# Tuning an antibody Fv against a VbhA domain

The target was an antitoxin VbhA domain-containing protein from Neomicrococcus.

Target sequence: MTGDKFHPNIGSPVVEHTTSLEQALAMAEANEKQAKRLLDDAKKKFAAGDIPQSRLDELQRLYDTAVEDHIRTNRES

Starting Fv, numbered sequentially along each chain: VH: QVQLQQPGAELVMPGASVKLSCKASGYNFIFEAMHWVKQRPGEGLEWIGEIFLAKGETNDNQKFKGKATLTVDKSSSTAYMQLSSLTSEDSAVYYCARRTILDLRSLTMDYWGQGTSVTVSS VL: DIQMTQSPSSLSASLGGKVTITCKASQDISNFLAWYQHKPGKGPRLLIHYASKLQPGIPSRFSGSGSGRDYSFSISNLEPVDIATYYCLQGWSGFTFGAGTKLELK

Computed backbone of the complex, before any changes:
Amino acid sequence: MTGDKFHPNIGSPVVEHTTSLEQALAMAEANEKQAKRLLDDAKKKFAAGDIPQSRLDELQRLYDTAVEDHIRTNRES
Amino acid sequence: QVQLQQPGAELVMPGASVKLSCKASGYNFIFEAMHWVKQRPGEGLEWIGEIFLAKGETNDNQKFKGKATLTVDKSSSTAYMQLSSLTSEDSAVYYCARRTILDLRSLTMDYWGQGTSVTVSS
Amino acid sequence: DIQMTQSPSSLSASLGGKVTITCKASQDISNFLAWYQHKPGKGPRLLIHYASKLQPGIPSRFSGSGSGRDYSFSISNLEPVDIATYYCLQGWSGFTFGAGTKLELK
């Protein structure tokens, strides 16, 4: 079955509109999960003395931003 | 693939300001910082500062306080550095370079623009 | 501010040979050190990060080592394409380049 194998290209007609919104939400979810994973690892490394405070702060800000973006994207979808 | 596009040259008057651009393509903006680096003729590389592309927060070399101002326009994926009160000491090649935040132990300014040559006329 | 002292300022070496460049930080930088190659007319190229980690696509004849304040960079089996200026960069607190080492071939 050719099936509705969804193309990664988001130029498809009707599926494009739905895919565009779904894609934005999926990206925001993925960014938050990745930022969380990085932050958790950074906390461990900081406690071990392997990274400076400034790097931990950097990852905290990234995570906070990813959470805000995810909330906004979910509300707008 | 990350690509950074900089104008090749700028000729500017002493005392003026210039705004250098670095247009980025091919990367996820939220996980990136853009760095700026100066090289005067015959001299080494000098770090100016970085800007975090998600919210425009900066971390600047104190030496360039008051000289360089970093900004970002997320809608055009373009980072900017404004140099103010130009003198002959500002004549240099200025590079933009991206650093990914995704690797906790990496300093990786791993993709660089080709540089903009700024000449401050006499 | 962290200062980086890079030595030597220039080197002349034979094809196929080995060279070593050093950087000393004014304080412990816990391996937050990178090595760059810079050729005229191009942007710098990242070779090594975190003191010893080779970037993808960089030949294994490039290597880095060190810890604390003291770091070394070596090129084995020198080739004509290795003619360049080399810089270390610390990223523990802000970012600071070493003064550079200009490599020439005999």

Nothing was measured in a laboratory: all structures were predicted, and every effect was judged by computation.

## The CDR-H3 loop

In round 1, H:D103N left predicted affinity about the same, so the starting design remained the parent sequence. (H: and L: mark the binder's heavy and light chains; target residues carry no prefix.) H:Asp103 had only grazed Arg55. The neutral asparagine made a backbone hydrogen bond to it, without evident benefit.

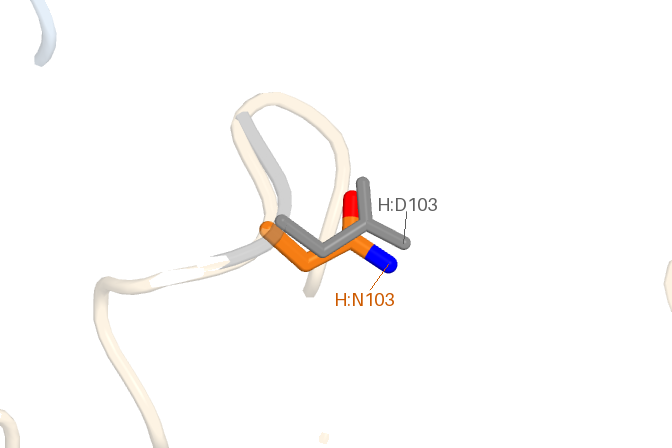
H:D103N, with the old side chain gray and the new one orange; target residues, blue in close-ups, were too distant to be drawn here. Each close-up shows one of several predicted models, with close polar atoms joined by dashes; the text counts only contacts that most of the models share.

Round 2 introduced H:L107T, which ranked higher and became the parent sequence. Both leucine and the smaller, polar threonine barely reached Arg55, so the local contacts did not explain the gain. Elsewhere, H:Glu57 began to pack against Arg61.

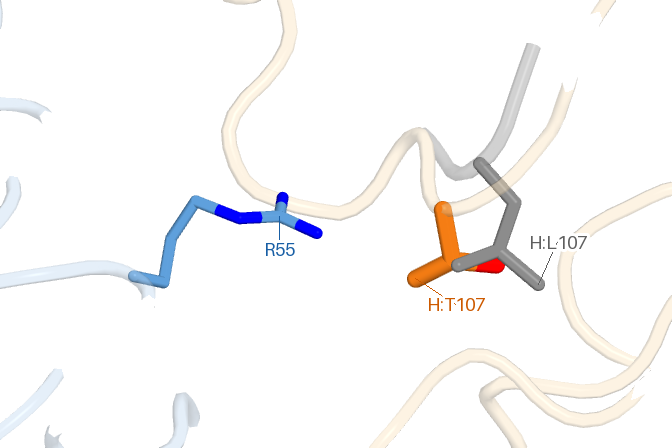
H:L107T beside target Arg55.

With H:L104N + H:T107V in round 3, predicted affinity rose, and both replacements were kept. H:Leu104 had lain against Asp41, Ala42, Lys45 and Leu59. Asparagine hydrogen-bonded to Asp41 and touched Ala42 and Ile51, plausibly suiting this partly charged patch. Valine packed against Arg55, which threonine had only brushed, while the H:Glu57 salt bridge to Arg61 was lost. Neither replacement could be credited alone.

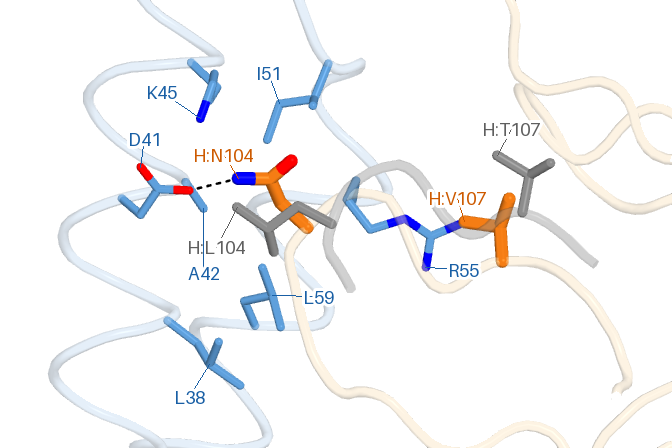
H:L104N + H:T107V among target Asp41, Ala42, Lys45, Ile51 and Arg55.

Round 4 tested H:I101P + H:N104D, which ranked far lower and was dropped. Proline preserved the isoleucine's contacts with Glu58 and Leu62 and added a backbone hydrogen bond to Arg55. Aspartate, however, put a negative charge beside Asp41, where asparagine had offered a hydrogen bond. The pose shifted, and H:Phe31 left Gln34 and Ala35. Repulsion was a likely cause, although proline might also have constrained the loop.

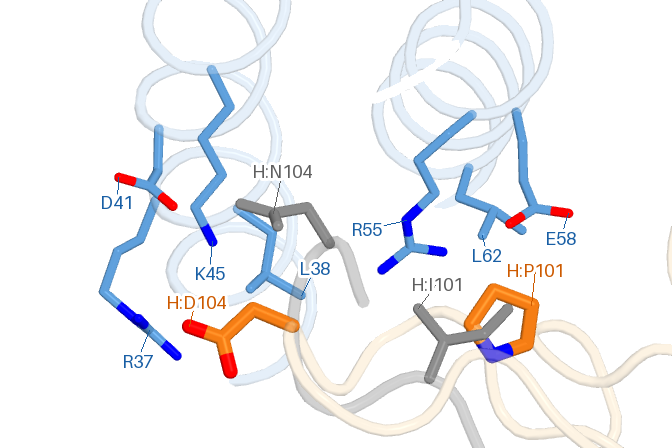
H:I101P + H:N104D with target Asp41, Arg55, Glu58 and Leu62.

## CDR-H1 and the helix around Leu62

H:A33F + H:L102T + L:S93Y, in round 5, was expected to help, and all three entered the parent sequence. H:Ala33 had made no steady contact, whereas phenylalanine reached Glu58 and Leu62. H:Phe31 and H:Phe52 also gained contact with Leu62, gathering three aromatic rings around one hydrophobic side chain. H:Thr102, like the leucine before it, only skimmed the target, and L:93 had no lasting contact in either form. The new phenylalanine seemed the likeliest contributor, but this round did not isolate it.

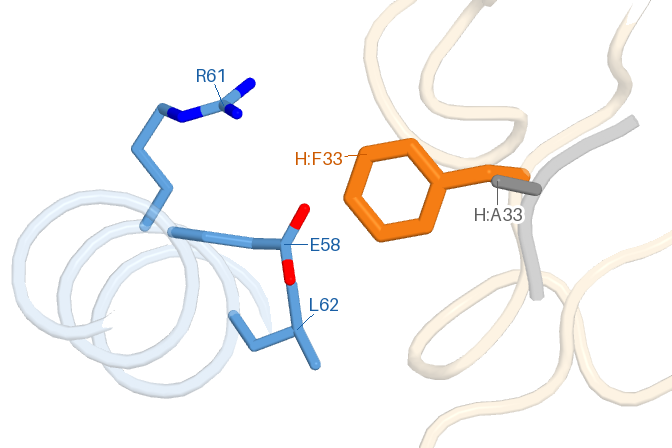
H:A33F facing target Glu58, Arg61 and Leu62.

Round 6 made the single replacement H:I30W, and predicted affinity fell sharply. Isoleucine had rested on Thr65 and Ala66; tryptophan touched both, plus Asn31 and Asp69. Meanwhile the salt bridge from H:Lys55 to Glu68 disappeared. The bulky ring may have disturbed the surrounding fit despite touching more of the target. Isoleucine stayed.

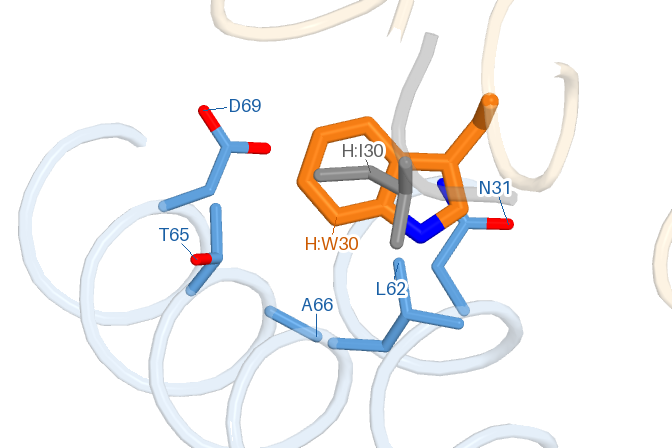
H:I30W near target Asn31, Thr65, Ala66 and Asp69.

In round 7, H:F33I ranked lower and was rejected. Isoleucine still met Glu58 but no longer reached Leu62, and H:Ile30 lost Thr65 and Ala66. New contacts from H:Ile101 to Glu58 and L:Trp92 to Ser54 did not compensate. This single replacement suggested that the position needed the ring's reach as well as its hydrophobicity.

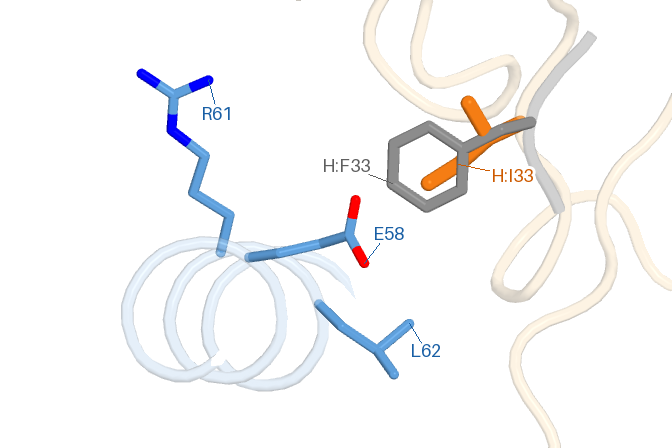
H:F33I with target Glu58, Arg61 and Leu62.

## The loops around Arg55

Round 8 combined H:E32Q + H:V107T + L:F95Y and ranked level with the parent sequence, which was retained. Neither residue at H:32 engaged the target steadily. Threonine gave up the valine's packing on Arg55, tyrosine just reached that arginine, and H:Asn104 gained packing on Asp41. These changes were either minor or offset one another.

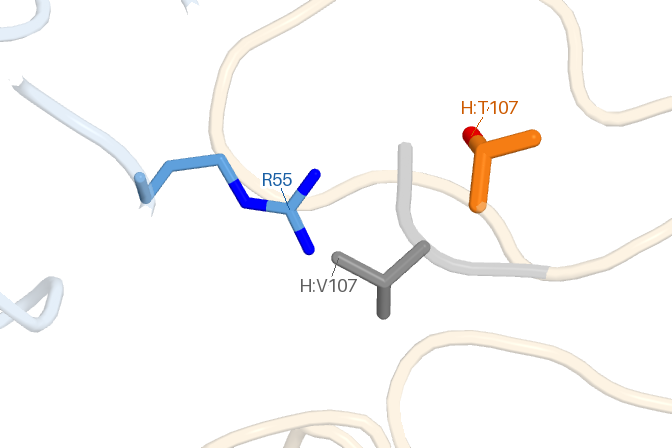
H:V107T next to target Arg55.

Tested alone in round 9, L:F95Y made no appreciable difference to predicted affinity and was not kept. Phenylalanine had lacked a steady contact, while tyrosine, with its added hydroxyl, hydrogen-bonded to Arg55, as did the backbone of L:Gly91. Such bonds may gain little when they merely replace bonds to water.

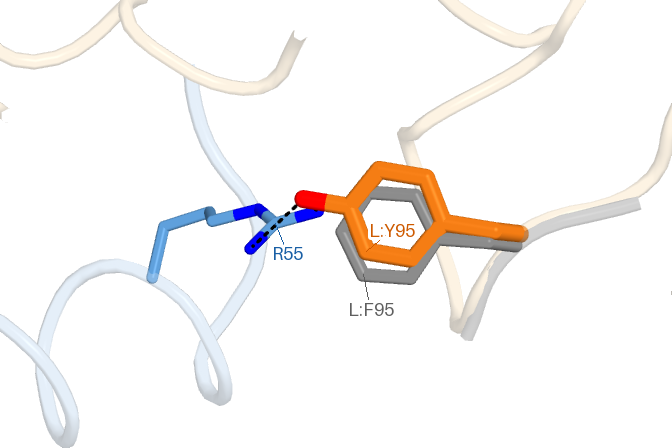
L:F95Y and target Arg55.

For H:N104L + H:V107T in round 10, the ranking hardly moved, and the parent sequence stood. Leucine exchanged the asparagine's hydrogen bonds for packing against Asp41, Ala42 and Lys45, and threonine loosened the contact with Arg55. This pair reversed round 3 without an evident cost, so the earlier advantage may have depended on the surrounding sequence.

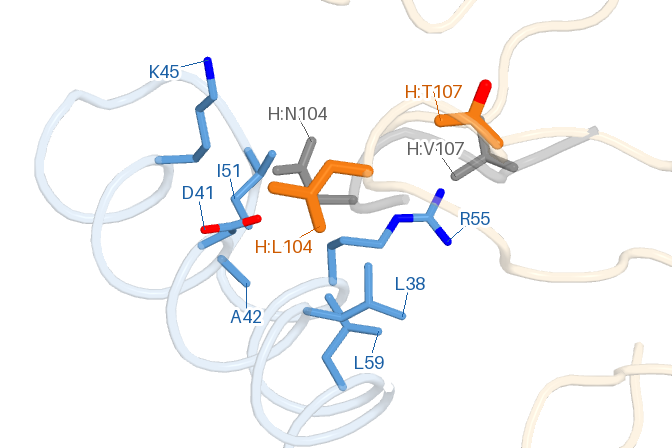
H:N104L + H:V107T among target Asp41, Ala42, Lys45 and Arg55.

Round 11, H:R105S + H:V107T + L:G91S, was expected neither to help nor to hurt and was set aside. H:Arg105 had only brushed Arg55, and serine made no steady contact; nor did either residue at L:91. Threonine again eased away from Arg55, while H:Ile101 picked up Leu59 and H:Asn104 picked up Lys45. The positive charge at H:105 appeared dispensable in this combination.

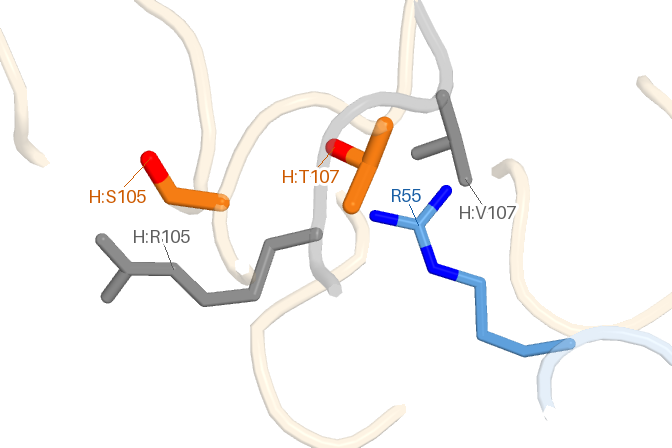
H:R105S + H:V107T around target Arg55.

In round 12, H:R99Y + L:F32H ranked far lower and was discarded. H:Arg99 had formed a salt bridge with Glu58, despite lying near the positive Arg55. Tyrosine hydrogen-bonded to Arg55 but gave up that bridge. L:Phe32 had packed against Ile51 and Arg55, whereas the more polar histidine only grazed Asp50 and Ile51. H:Phe33 also lost Leu62. The missing charge pair, the weaker packing or both could have been responsible.

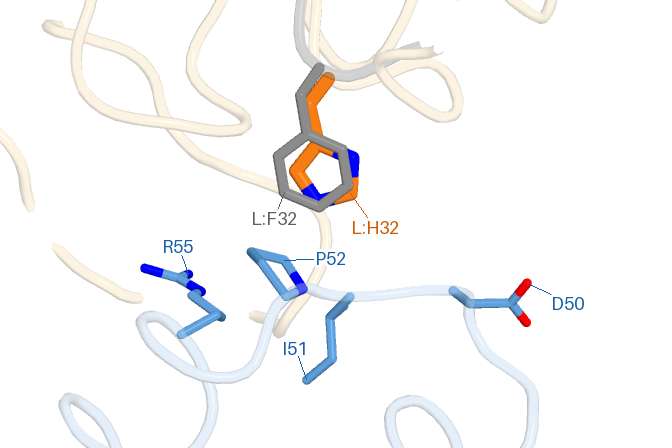
L:F32H beside target Asp50, Ile51, Pro52 and Arg55.

## The heavy-chain aromatic residues

Round 13 brought H:F52L + H:T102D, and predicted affinity fell steeply, so neither was kept. H:Phe52 in CDR-H2 had spanned Arg61, Leu62 and Thr65, but leucine covered only Leu62. Aspartate, like threonine, scarcely touched Leu38, and the hydrogen bond from H:Asn28 to Asn31 was lost. Reduced coverage of the helix offered one explanation, though a cost from the added charge could not be excluded.

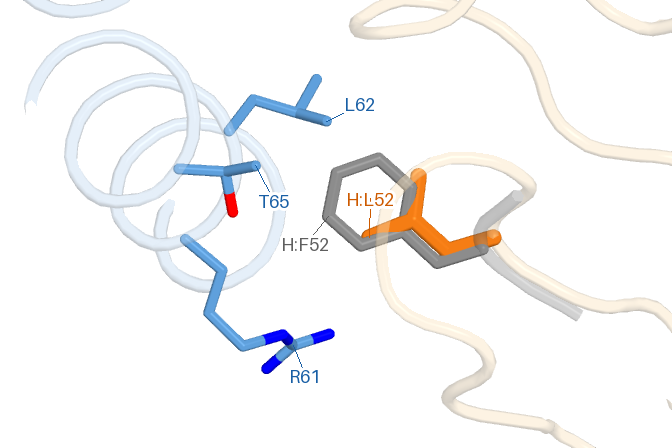
H:F52L against target Arg61, Leu62 and Thr65.

H:F31K + H:F33Y + H:T102V, in round 14, was expected to hurt greatly and was dropped. H:Phe31 had contacted Asn31, Gln34, Ala35, Leu38 and Leu62; lysine retained only Leu62 and a hydrogen bond to Asn31. H:Tyr33 kept Glu58 and hydrogen-bonded to Arg61, but both it and H:Phe52 lost Leu62. Valine added packing on Leu38. Taken together, the new polar contacts seemed a poor exchange for the aromatic packing.

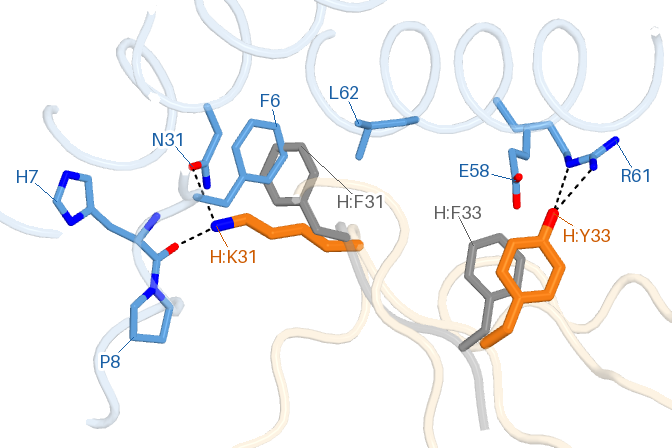
H:F31K + H:F33Y with target Asn31, Glu58, Arg61 and Leu62.

## Contacts with the target's charged side chains

In round 15, L:G91S + L:F95Y ranked about even with the parent sequence and was not adopted. Neither CDR-L3 position had held a steady contact, and now both hydrogen-bonded to Arg55, the serine through a backbone bond. As in round 9, extra bonds to this arginine brought no predicted benefit.

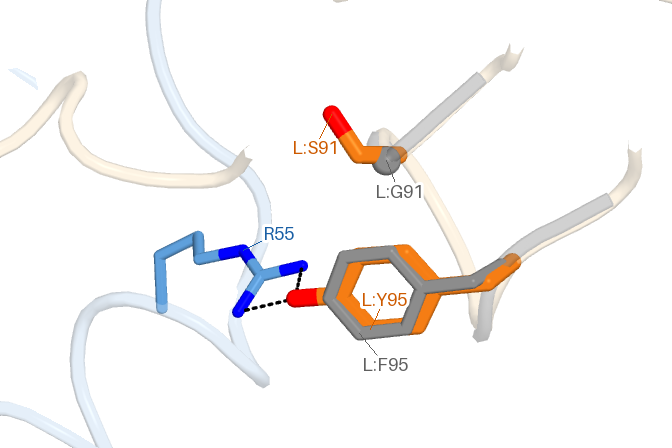
L:G91S + L:F95Y near target Arg55.

Round 16 tried H:A54D + H:R99E + H:V107I, which ranked far lower and was rejected. The variant could not be placed reliably on the target, so its contacts were unknown. In the parent sequence, H:Ala54 had grazed Thr65, H:Arg99 had paired with Glu58 and H:Val107 had leaned on Arg55. Reversing the charge at H:99 might have repelled Glu58, which already lay near H:Glu50.

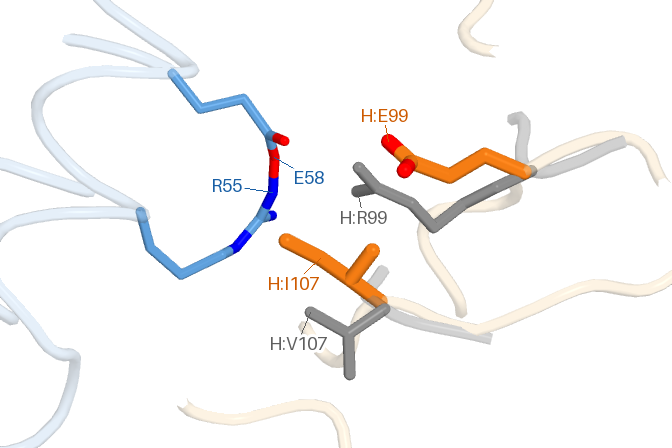
H:R99E + H:V107I laid onto the parent sequence's pose, with target Arg55 and Glu58.

With H:E57S + H:D103F + H:V107I in round 17, predicted affinity fell, and the parent sequence was retained. Serine reduced the salt bridge with Arg61 to a hydrogen bond. Phenylalanine traded the aspartate's backbone bond to Arg55 for packing on Arg37, Leu38 and Asp41, while neighboring H:Asn104 lost its hydrogen bond to Asp41. Isoleucine did not maintain the valine's contact with Arg55. The added packing apparently failed to cover these losses.

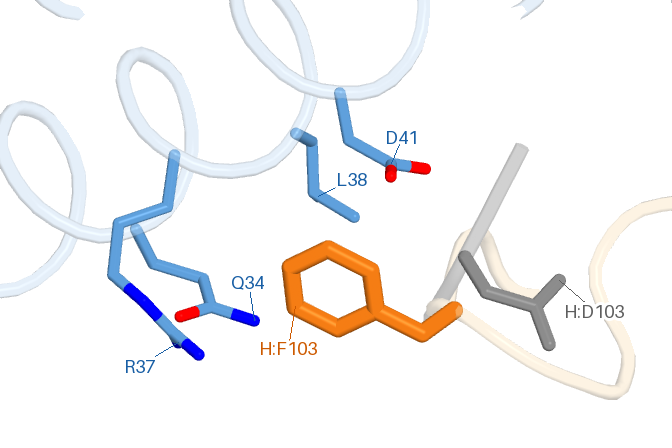
H:D103F beside target Gln34, Arg37, Leu38 and Asp41.

Round 18 paired H:F31I + H:N104D, which ranked far lower and was not kept. Isoleucine touched Phe6 and Leu62 but abandoned the phenylalanine's patch from Asn31 to Leu38. Both H:Phe33 and H:Phe52 lost Leu62. Aspartate gained a salt bridge with Lys45 yet, as in round 4, faced the like charge of Asp41 in place of a hydrogen bond. Either replacement could have driven the fall.

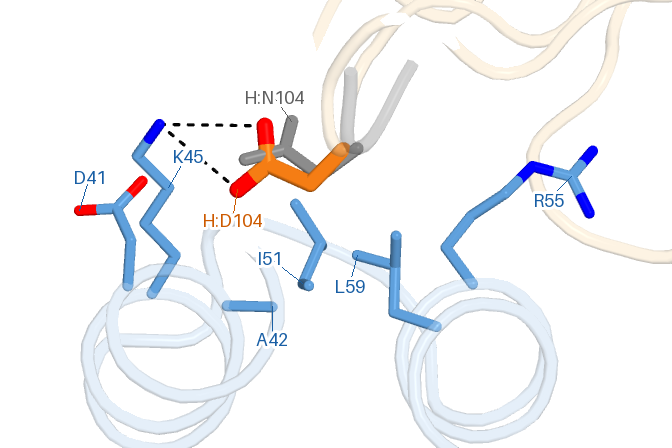
H:N104D among target Asp41, Ala42, Lys45 and Arg55.

## The whole interface

The best design was the parent sequence established in round 5. It carried H:A33F + H:L102T + H:L104N + H:L107V + L:S93Y, ranked far higher than the start and had a confidently predicted interface.

Final Fv: VH: QVQLQQPGAELVMPGASVKLSCKASGYNFIFEFMHWVKQRPGEGLEWIGEIFLAKGETNDNQKFKGKATLTVDKSSSTAYMQLSSLTSEDSAVYYCARRTITDNRSVTMDYWGQGTSVTVSS VL: DIQMTQSPSSLSASLGGKVTITCKASQDISNFLAWYQHKPGKGPRLLIHYASKLQPGIPSRFSGSGSGRDYSFSISNLEPVDIATYYCLQGWYGFTFGAGTKLELK

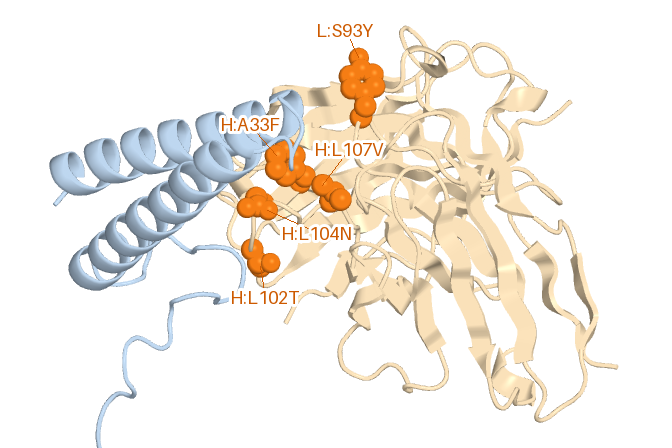
The final complex, with the target pale blue, the binder pale orange and side chains that differ from the start as orange spheres.

The predictions favored a hydrophobic center on target Leu62, formed by phenylalanines at H:31, H:33 and H:52 together with H:Ile101. Beside it, isoleucine suited H:30 much better than tryptophan. Complementary charges bordered this center: H:Arg99 met Glu58, H:Glu57 met Arg61 and H:Lys55 met Glu68. The aromatic L:Phe32 and L:Trp92 covered the loop around Ile51. Of these preferences, only those at H:30 and H:33 were tested by single replacements; the rest were inferred from combinations or contacts.

Parts of CDR-H3 were more permissive, since asparagine and valine at H:104 and H:107 ranked about the same as leucine and threonine in the final background. Extra hydrogen bonds to Arg55 offered no evident gain. The predictions favored keeping the aromatic packing and salt bridges intact, and avoiding great bulk at H:30, smaller or more polar substitutes for the contacting phenylalanines, loss of the positive charge at H:99, and aspartate at H:104 opposite Asp41.